The target is a carbohydrate-binding protein, or possibly one domain of it. Its site consists mostly of loops and is rich in acidic residues, with several arginines among them.

Target sequence: MSHYRSNYALVEFGELLADREGALDVPWATFAGDESTEQTFEVPVDGAVDGYVTVQALDVDAYGHEILVNGDPLSGFDIPPASGWQSWMDVMTGATLHEGENTIQVRRDTDSRDAFVVGTVRVNWREPVA

Starting antibody Fv: VH: QVQLQESGPGLVAPSQSLSITCTVSGFSLTKHYVNWVRQPPGKGLEWLGMIKYADKKKYNSALKSRLSISKDNSKSQVFLKMNSLHTDDTARYYCARSLNGSLEYWGQGTTVTVSS VL: DIVLTQSPASLSASVGETVTITCRASGNIDNKLAWYQQKQGKSPQLLVYYASTLADGVPSRFSGSGSGTQYSLKINSLQPDDFGSYYCQHKDDRLWTFGGGTKLEIK

Predicted structure:
Amino acid sequence: MSHYRSNYALVEFGELLADREGALDVPWATFAGDESTEQTFEVPVDGAVDGYVTVQALDVDAYGHEILVNGDPLSGFDIPPASGWQSWMDVMTGATLHEGENTIQVRRDTDSRDAFVVGTVRVNWREPVA
Amino acid sequence: QVQLQESGPGLVAPSQSLSITCTVSGFSLTKHYVNWVRQPPGKGLEWLGMIKYADKKKYNSALKSRLSISKDNSKSQVFLKMNSLHTDDTARYYCARSLNGSLEYWGQGTTVTVSS
Amino acid sequence: DIVLTQSPASLSASVGETVTITCRASGNIDNKLAWYQQKQGKSPQLLVYYASTLADGVPSRFSGSGSGTQYSLKINSLQPDDFGSYYCQHKDDRLWTFGGGTKLEIK
Repeated sequence: MSHYRSNYALVEFGELLADREGALDVPWATFAGDESTEQTFEVPVDGAVDGYVTVQALDVDAYGHEILVNGDPLSGFDIPPASGWQSWMDVMTGATLHEGENTIQVRRDTDSRDAFVVGTVRVNWREPVA
Repeated sequence: QVQLQESGPGLVAPSQSLSITCTVSGFSLTKHYVNWVRQPPGKGLEWLGMIKYADKKKYNSALKSRLSISKDNSKSQVFLKMNSLHTDDTARYYCARSLNGSLEYWGQGTTVTVSS
Repeated sequence: DIVLTQSPASLSASVGETVTITCRASGNIDNKLAWYQQKQGKSPQLLVYYASTLADGVPSRFSGSGSGTQYSLKINSLQPDDFGSYYCQHKDDRLWTFGGGTKLEIK
């Protein structure tokens, strides 16, 4: 009988996703344009399951922004519009975590001029225990 | 250099289907959105629909039941299909790349005439 | 749904004149408005986006202005190459909307 434990990784972006520098008054955030930097995180064992993300986001004004895990956009993911800071959780559908280095990137929906900051993202999963 | 080019049938009979291909170059369909717009002779512009980089689509609600938009990222092509044509569907059909709520690059358009 | 009303529907002007074309929205659109020029027989080309920002390569004699529900495109010192049709456009989360157009004829 397999036993599983919870595990996580923290990824700090601190990036303004926008069509122009200065779109929000956030001098503490790094301007990234339409796509964040591609960040990495480690998964220590094979067989991770039940993945989800928790996203810290500032001033989301439109639906449609995406998270890519290992280059794959999450299915059914969206950050709801909200003024100010929010913390939003969604399941990691459409992407697979693997042992070793994984990637995560945030992409602004260019259907609008929405500008927002992505702060810390926590990636959570469950993994086998020997 | 960004380019879009439409290719369509020219003349189509009523009740038949229209298929138009938009071939793009200078950008990737995995990172950019393409829209379809038409213009009847001597009249204004009408948005038909769009396809986003993750195959998400939006359609003009007045025409949605007759429209289908799809794409092939590896061939750099976007496809418009319109069923049950009427003579009122006679128009020049454009594909255009959008960014931030405007249509920044347009194809030359292709004229489709619906007539018996 | 937002409706865009352009005026005038057509106008004639001489080379060297200054003209203004207006676009009225049925509700507040927060500067989310673009202007396009369509020369006869050609595809539309983007002139102005976000109400007042000129697209790359557009001559400075074109300018966009306005806020709320009222927007204008101004063309200073008309050139022979400026005749054609002009369209305003708005986009929200559901739909792209065009104005009815303004036909500019050079006398």

All structures and outcomes here are computed, and none is confirmed by experiment. Binder residues carry H: (heavy) or L: (light), target residues have no prefix, and numbering is sequential along each chain. Each step makes one or more swaps in the template, the best design so far.

## Step 1: H:K52 and H:K56

Problem: Does H:K52H/H:K56N undermine the template's predicted binding?

Solution: Yes, severely. In the template, these CDR-H2 lysines form salt bridges, H:K52 with D109 and D111, and H:K56 with E66. The variant cannot be placed reliably, so its contacts are unknown. Losing positive charge beside acidic residues is a plausible cause, though the swaps cannot be judged separately here.

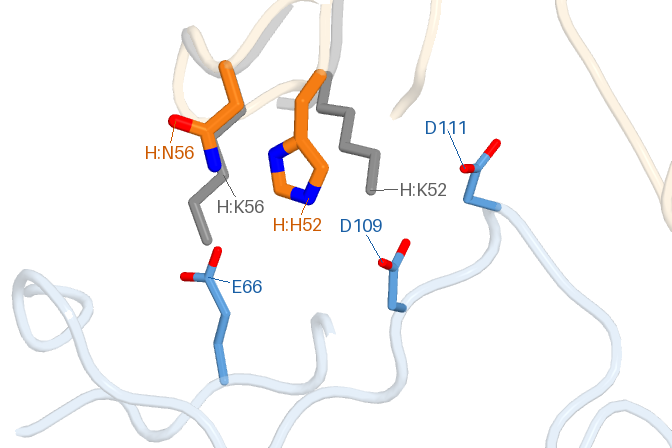
H:K52H/H:K56N laid onto the template's pose near E66, D109 and D111, with old side chains gray, new ones orange and target residues blue. In every panel, a dashed line is a polar contact in that particular model; the text counts only contacts that most of the models share.

## Step 2: H:N100

Problem: Does H:N100H reduce the modelled affinity?

Solution: Yes, it does. This CDR-H3 asparagine hydrogen-bonds to R108 and rests against D19 and R113. Histidine keeps the backbone bond with T110 and gains a hydrogen bond to D34, but gives up R108 and R113. The H:K31 salt bridge with E35 also disappears. The compact amide may fit here better than a ring.

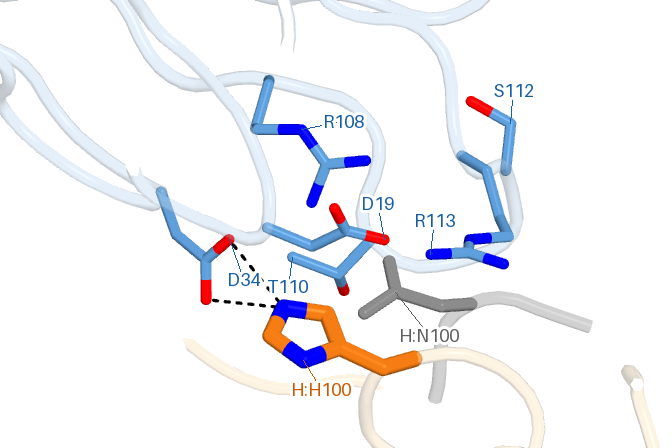
H:N100H among D19, D34, R108, T110, S112 and R113.

## Step 3: H:L99 and H:S102

Problem: Put plainly, does H:L99R/H:S102A help or harm predicted binding?

Solution: It helps, and the variant becomes the template. In CDR-H3, H:L99 touches only T110. Arginine keeps that contact, reaches D19 and forms a salt bridge with D34, despite lying near the positive R108. H:N100 also gains a hydrogen bond to D19. Neither serine nor alanine at H:102 contacts the target consistently, so the contacts point to arginine, but this step does not isolate it.

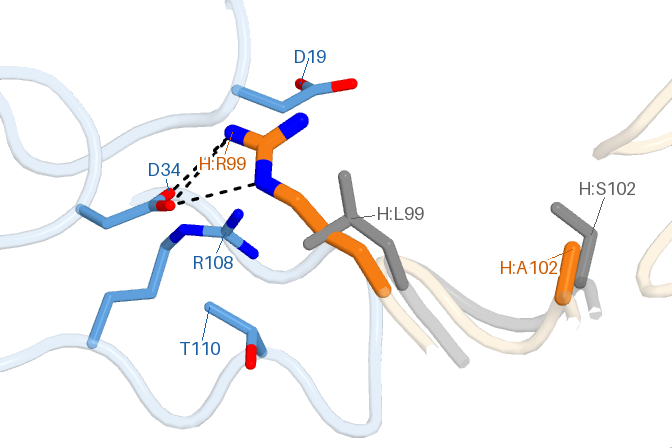
H:L99R/H:S102A with D19, D34, R108 and T110.

## Step 4: H:Y53 and H:N100

Problem: Is H:Y53W/H:N100H predicted to undermine what the template does well?

Solution: No, it roughly keeps pace, and the template stays. In CDR-H2, tryptophan remains against R107 and trades E66 for T110. Histidine retains only the backbone bond with T110. Meanwhile D111 leaves H:M50 and H:K52 for hydrogen bonds with CDR-H3, which may offset the losses.

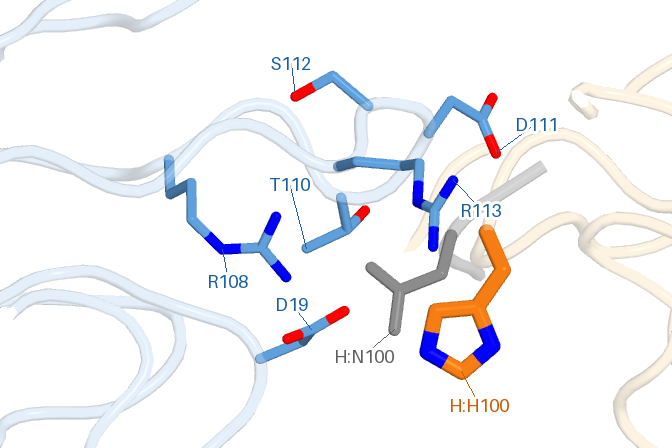
H:N100H beside D19, R108, T110, D111, S112 and R113.

## Step 5: H:R99 and L:Y50

Problem: Does H:R99Q/L:Y50V lower the expected affinity?

Solution: Yes, sharply. Glutamine lacks the charge that pairs H:R99 with D34, and valine lacks the ring that L:Y50, in CDR-L2, lays against R113. Either loss could matter, but no trustworthy pose emerges to show what happens.

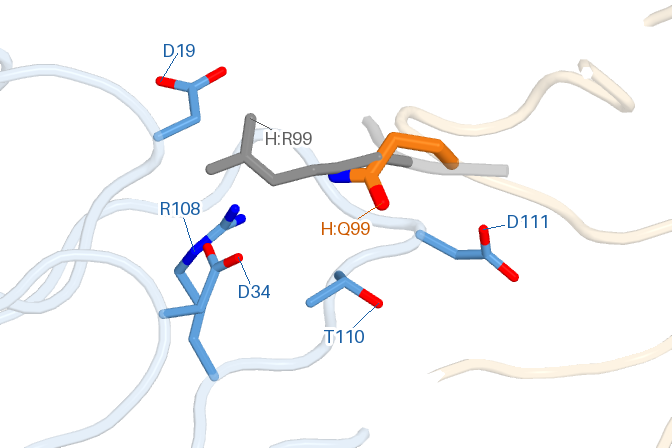
The H:R99Q site with D19, D34, R108, T110 and D111.

## Step 6: H:R99

Problem: Is H:R99K a help or a harm to computed binding?

Solution: A harm. Lysine preserves the salt bridge with D34 and the contact with T110, but no longer touches D19. Some CDR-H2 packing against R107 and P73 also goes. Charge alone seems insufficient, and arginine's broad, flat tip probably spans this patch better.

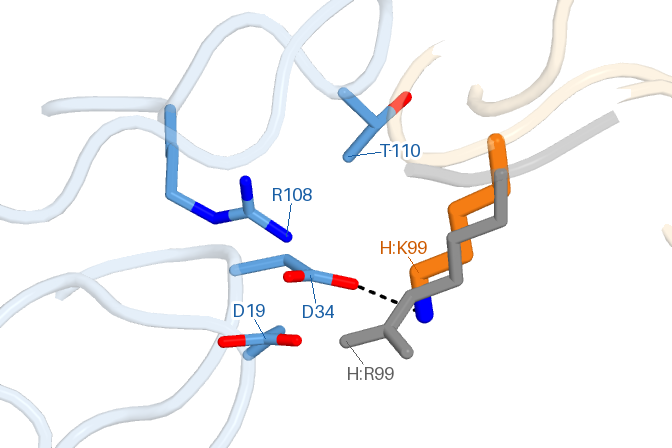
H:R99K near D19, D34, R108 and T110.

## Step 7: H:Y53

Problem: Does H:Y53W alone weaken the template's modelled hold?

Solution: No, it comes out about level and is not carried forward. Tryptophan lies against E66 and R107 just as tyrosine does, so the larger ring appears to add nothing.

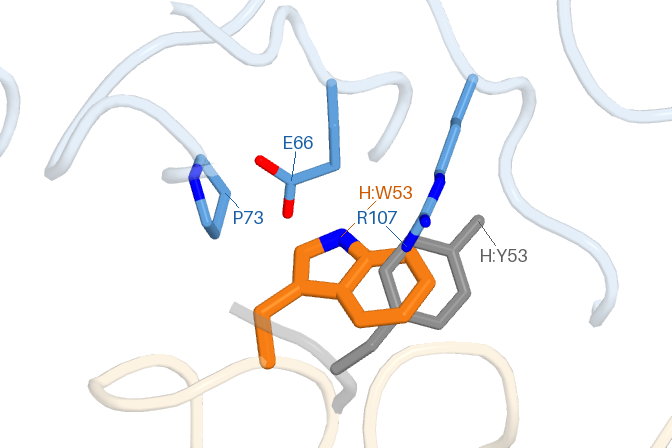
H:Y53W near E66, P73 and R107, with the old binder laid onto the new pose.

## Step 8: L:Y50

Problem: Does L:Y50E reduce predicted affinity?

Solution: Yes, it reduces it. Glutamate still touches R113 but forms no salt bridge with it, and H:K52 loses its bridge with D111. An aromatic face may suit this target arginine better than a flexible acid, especially on a surface that is already largely negative.

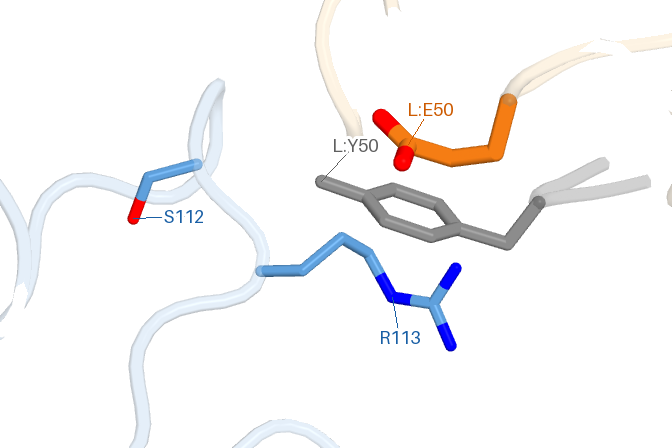
L:Y50E beside S112 and R113.

## Step 9: H:M50

Problem: Does H:M50G help or hurt modelled binding?

Solution: It hurts. This CDR-H2 methionine sits against D111, whereas glycine makes no lasting contact. H:K52 also loses D111, and H:N100 its hydrogen bond to D19. Removing the side chain probably leaves a gap or loosens the loop.

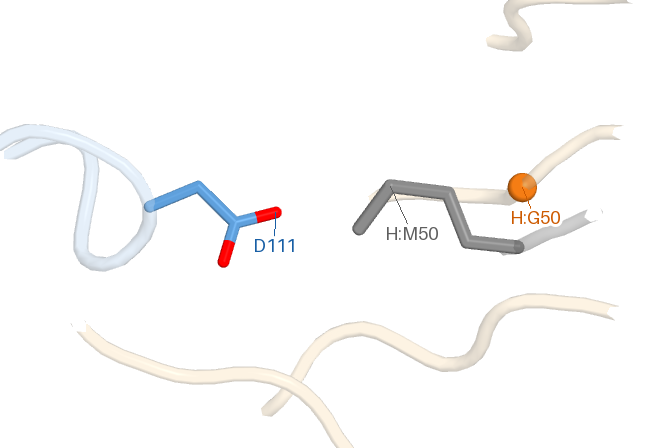
H:M50G next to D111.

## Step 10: H:K52

Problem: Is H:K52E expected to undercut the template's binding?

Solution: Yes, it undercuts it. The salt bridges with D109 and D111 vanish, and the new carboxylate sits close to E66 and D109. Replacing attraction with repulsion likely outweighs the hydrogen bonds that CDR-H3 gains with D111.

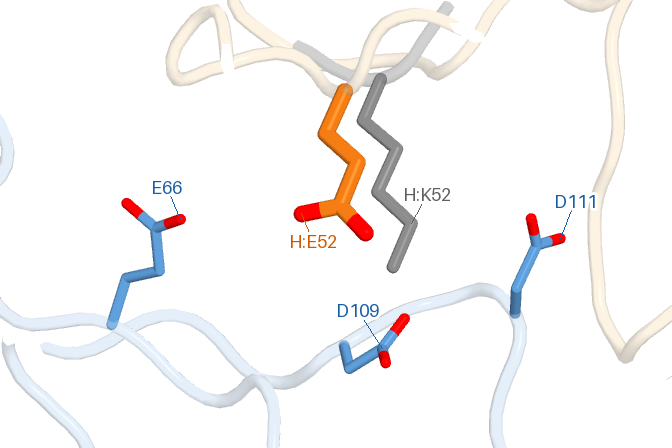
H:K52E among E66, D109 and D111.

## Step 11: H:Y53 and H:N100

Problem: Does computed affinity fall with H:Y53R/H:N100Y?

Solution: Yes, it falls. Arginine gains a salt bridge with E66 but lies near the positive R107. Tyrosine keeps the asparagine's packing without its hydrogen bonds to D19 and R108. Salt bridges from H:K31 to E35 and H:K52 to D109 also break. Either swap could be responsible.

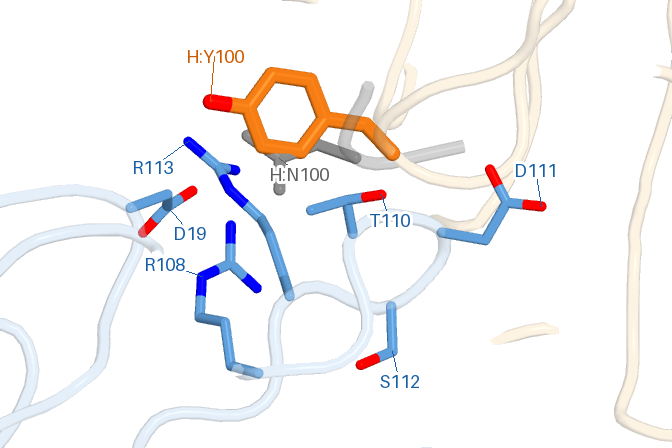
H:N100Y with D19, R108, T110, D111, S112 and R113.

## Step 12: H:Y33

Problem: In plain terms, does H:Y33P help or harm predicted binding?

Solution: It harms it greatly. This CDR-H1 tyrosine hydrogen-bonds to D109 and lies across T110 and D111. Proline touches only D111, and L:K91 loses its salt bridge with that residue. The ring and hydroxyl seem to anchor the target loop, and proline may also distort the binder's backbone.

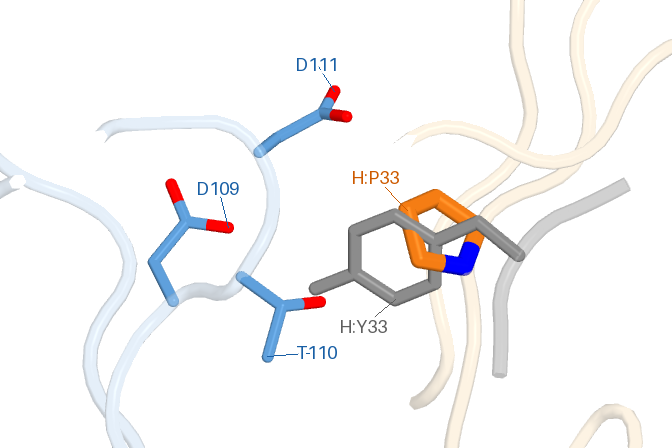
H:Y33P beside D109, T110 and D111.

## Step 13: H:K56

Problem: Does H:K56N alone undermine the template's computed binding?

Solution: Yes, it does. The lysine only grazes E66 in this template, while asparagine hydrogen-bonds to it, so the local contacts do not explain the decline. The cause may be the reduced positive charge, or the parting of H:M50 and H:K52 from D111.

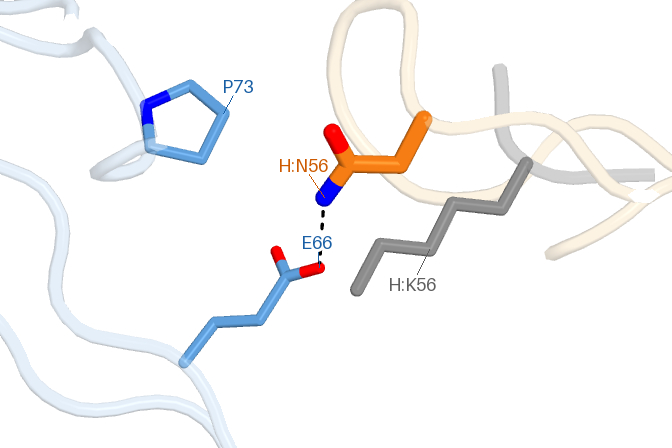
H:K56N near E66 and P73.

## Step 14: H:Y53

Problem: Does H:Y53D reduce the expected affinity?

Solution: No, it raises it, and the variant becomes the template. Aspartate gives up the packing against E66 and R107 and brings a like charge near E66, so its own contacts do not explain the gain. Nearby, H:K52 trades D109 for a salt bridge with E66, and H:K56 gains a hydrogen bond to the backbone of G64. This rearrangement of lysines may be the benefit.

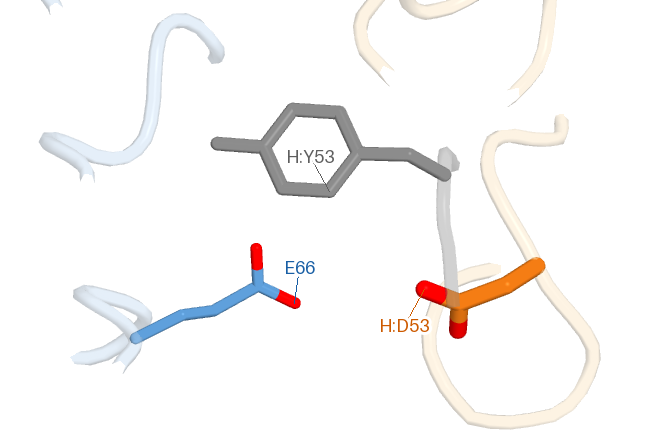
H:Y53D beside E66, with the old binder laid onto the new pose.

## What the target wants

The best design carries H:Y53D/H:L99R/H:S102A and is predicted to bind far better than the start, in a confidently modelled pose.

Final sequence: VH: QVQLQESGPGLVAPSQSLSITCTVSGFSLTKHYVNWVRQPPGKGLEWLGMIKDADKKKYNSALKSRLSISKDNSKSQVFLKMNSLHTDDTARYYCARSRNGALEYWGQGTTVTVSS VL: DIVLTQSPASLSASVGETVTITCRASGNIDNKLAWYQQKQGKSPQLLVYYASTLADGVPSRFSGSGSGTQYSLKINSLQPDDFGSYYCQHKDDRLWTFGGGTKLEIK

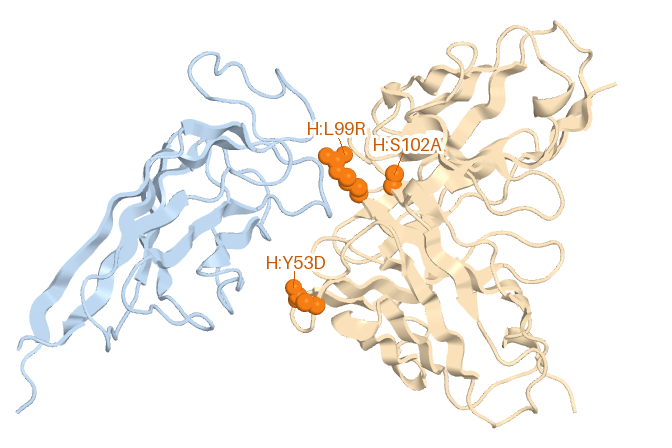
The final complex, with the target pale blue, the binder pale orange and the side chains of H:Y53D/H:L99R/H:S102A as orange spheres.

The predictions favor positive side chains facing the target's acids: H:K31 at E35, H:K52 and H:K56 around E66 and D109, and H:K58 and L:K91 at D111. At H:99, facing D34, they prefer arginine to lysine.

They also favor tyrosine at H:33 across D109 to D111, tyrosine at L:50 against R113, and a small hydrogen-bonding amide at H:100. H:53 needs no ring: tryptophan matches tyrosine, and aspartate outperforms it.

The swaps to avoid, by these predictions, are those that remove or reverse the charge at H:52 or H:56, or put proline at H:33, glycine at H:50 or glutamate at L:50. No variant with a ring at H:100 comes out ahead.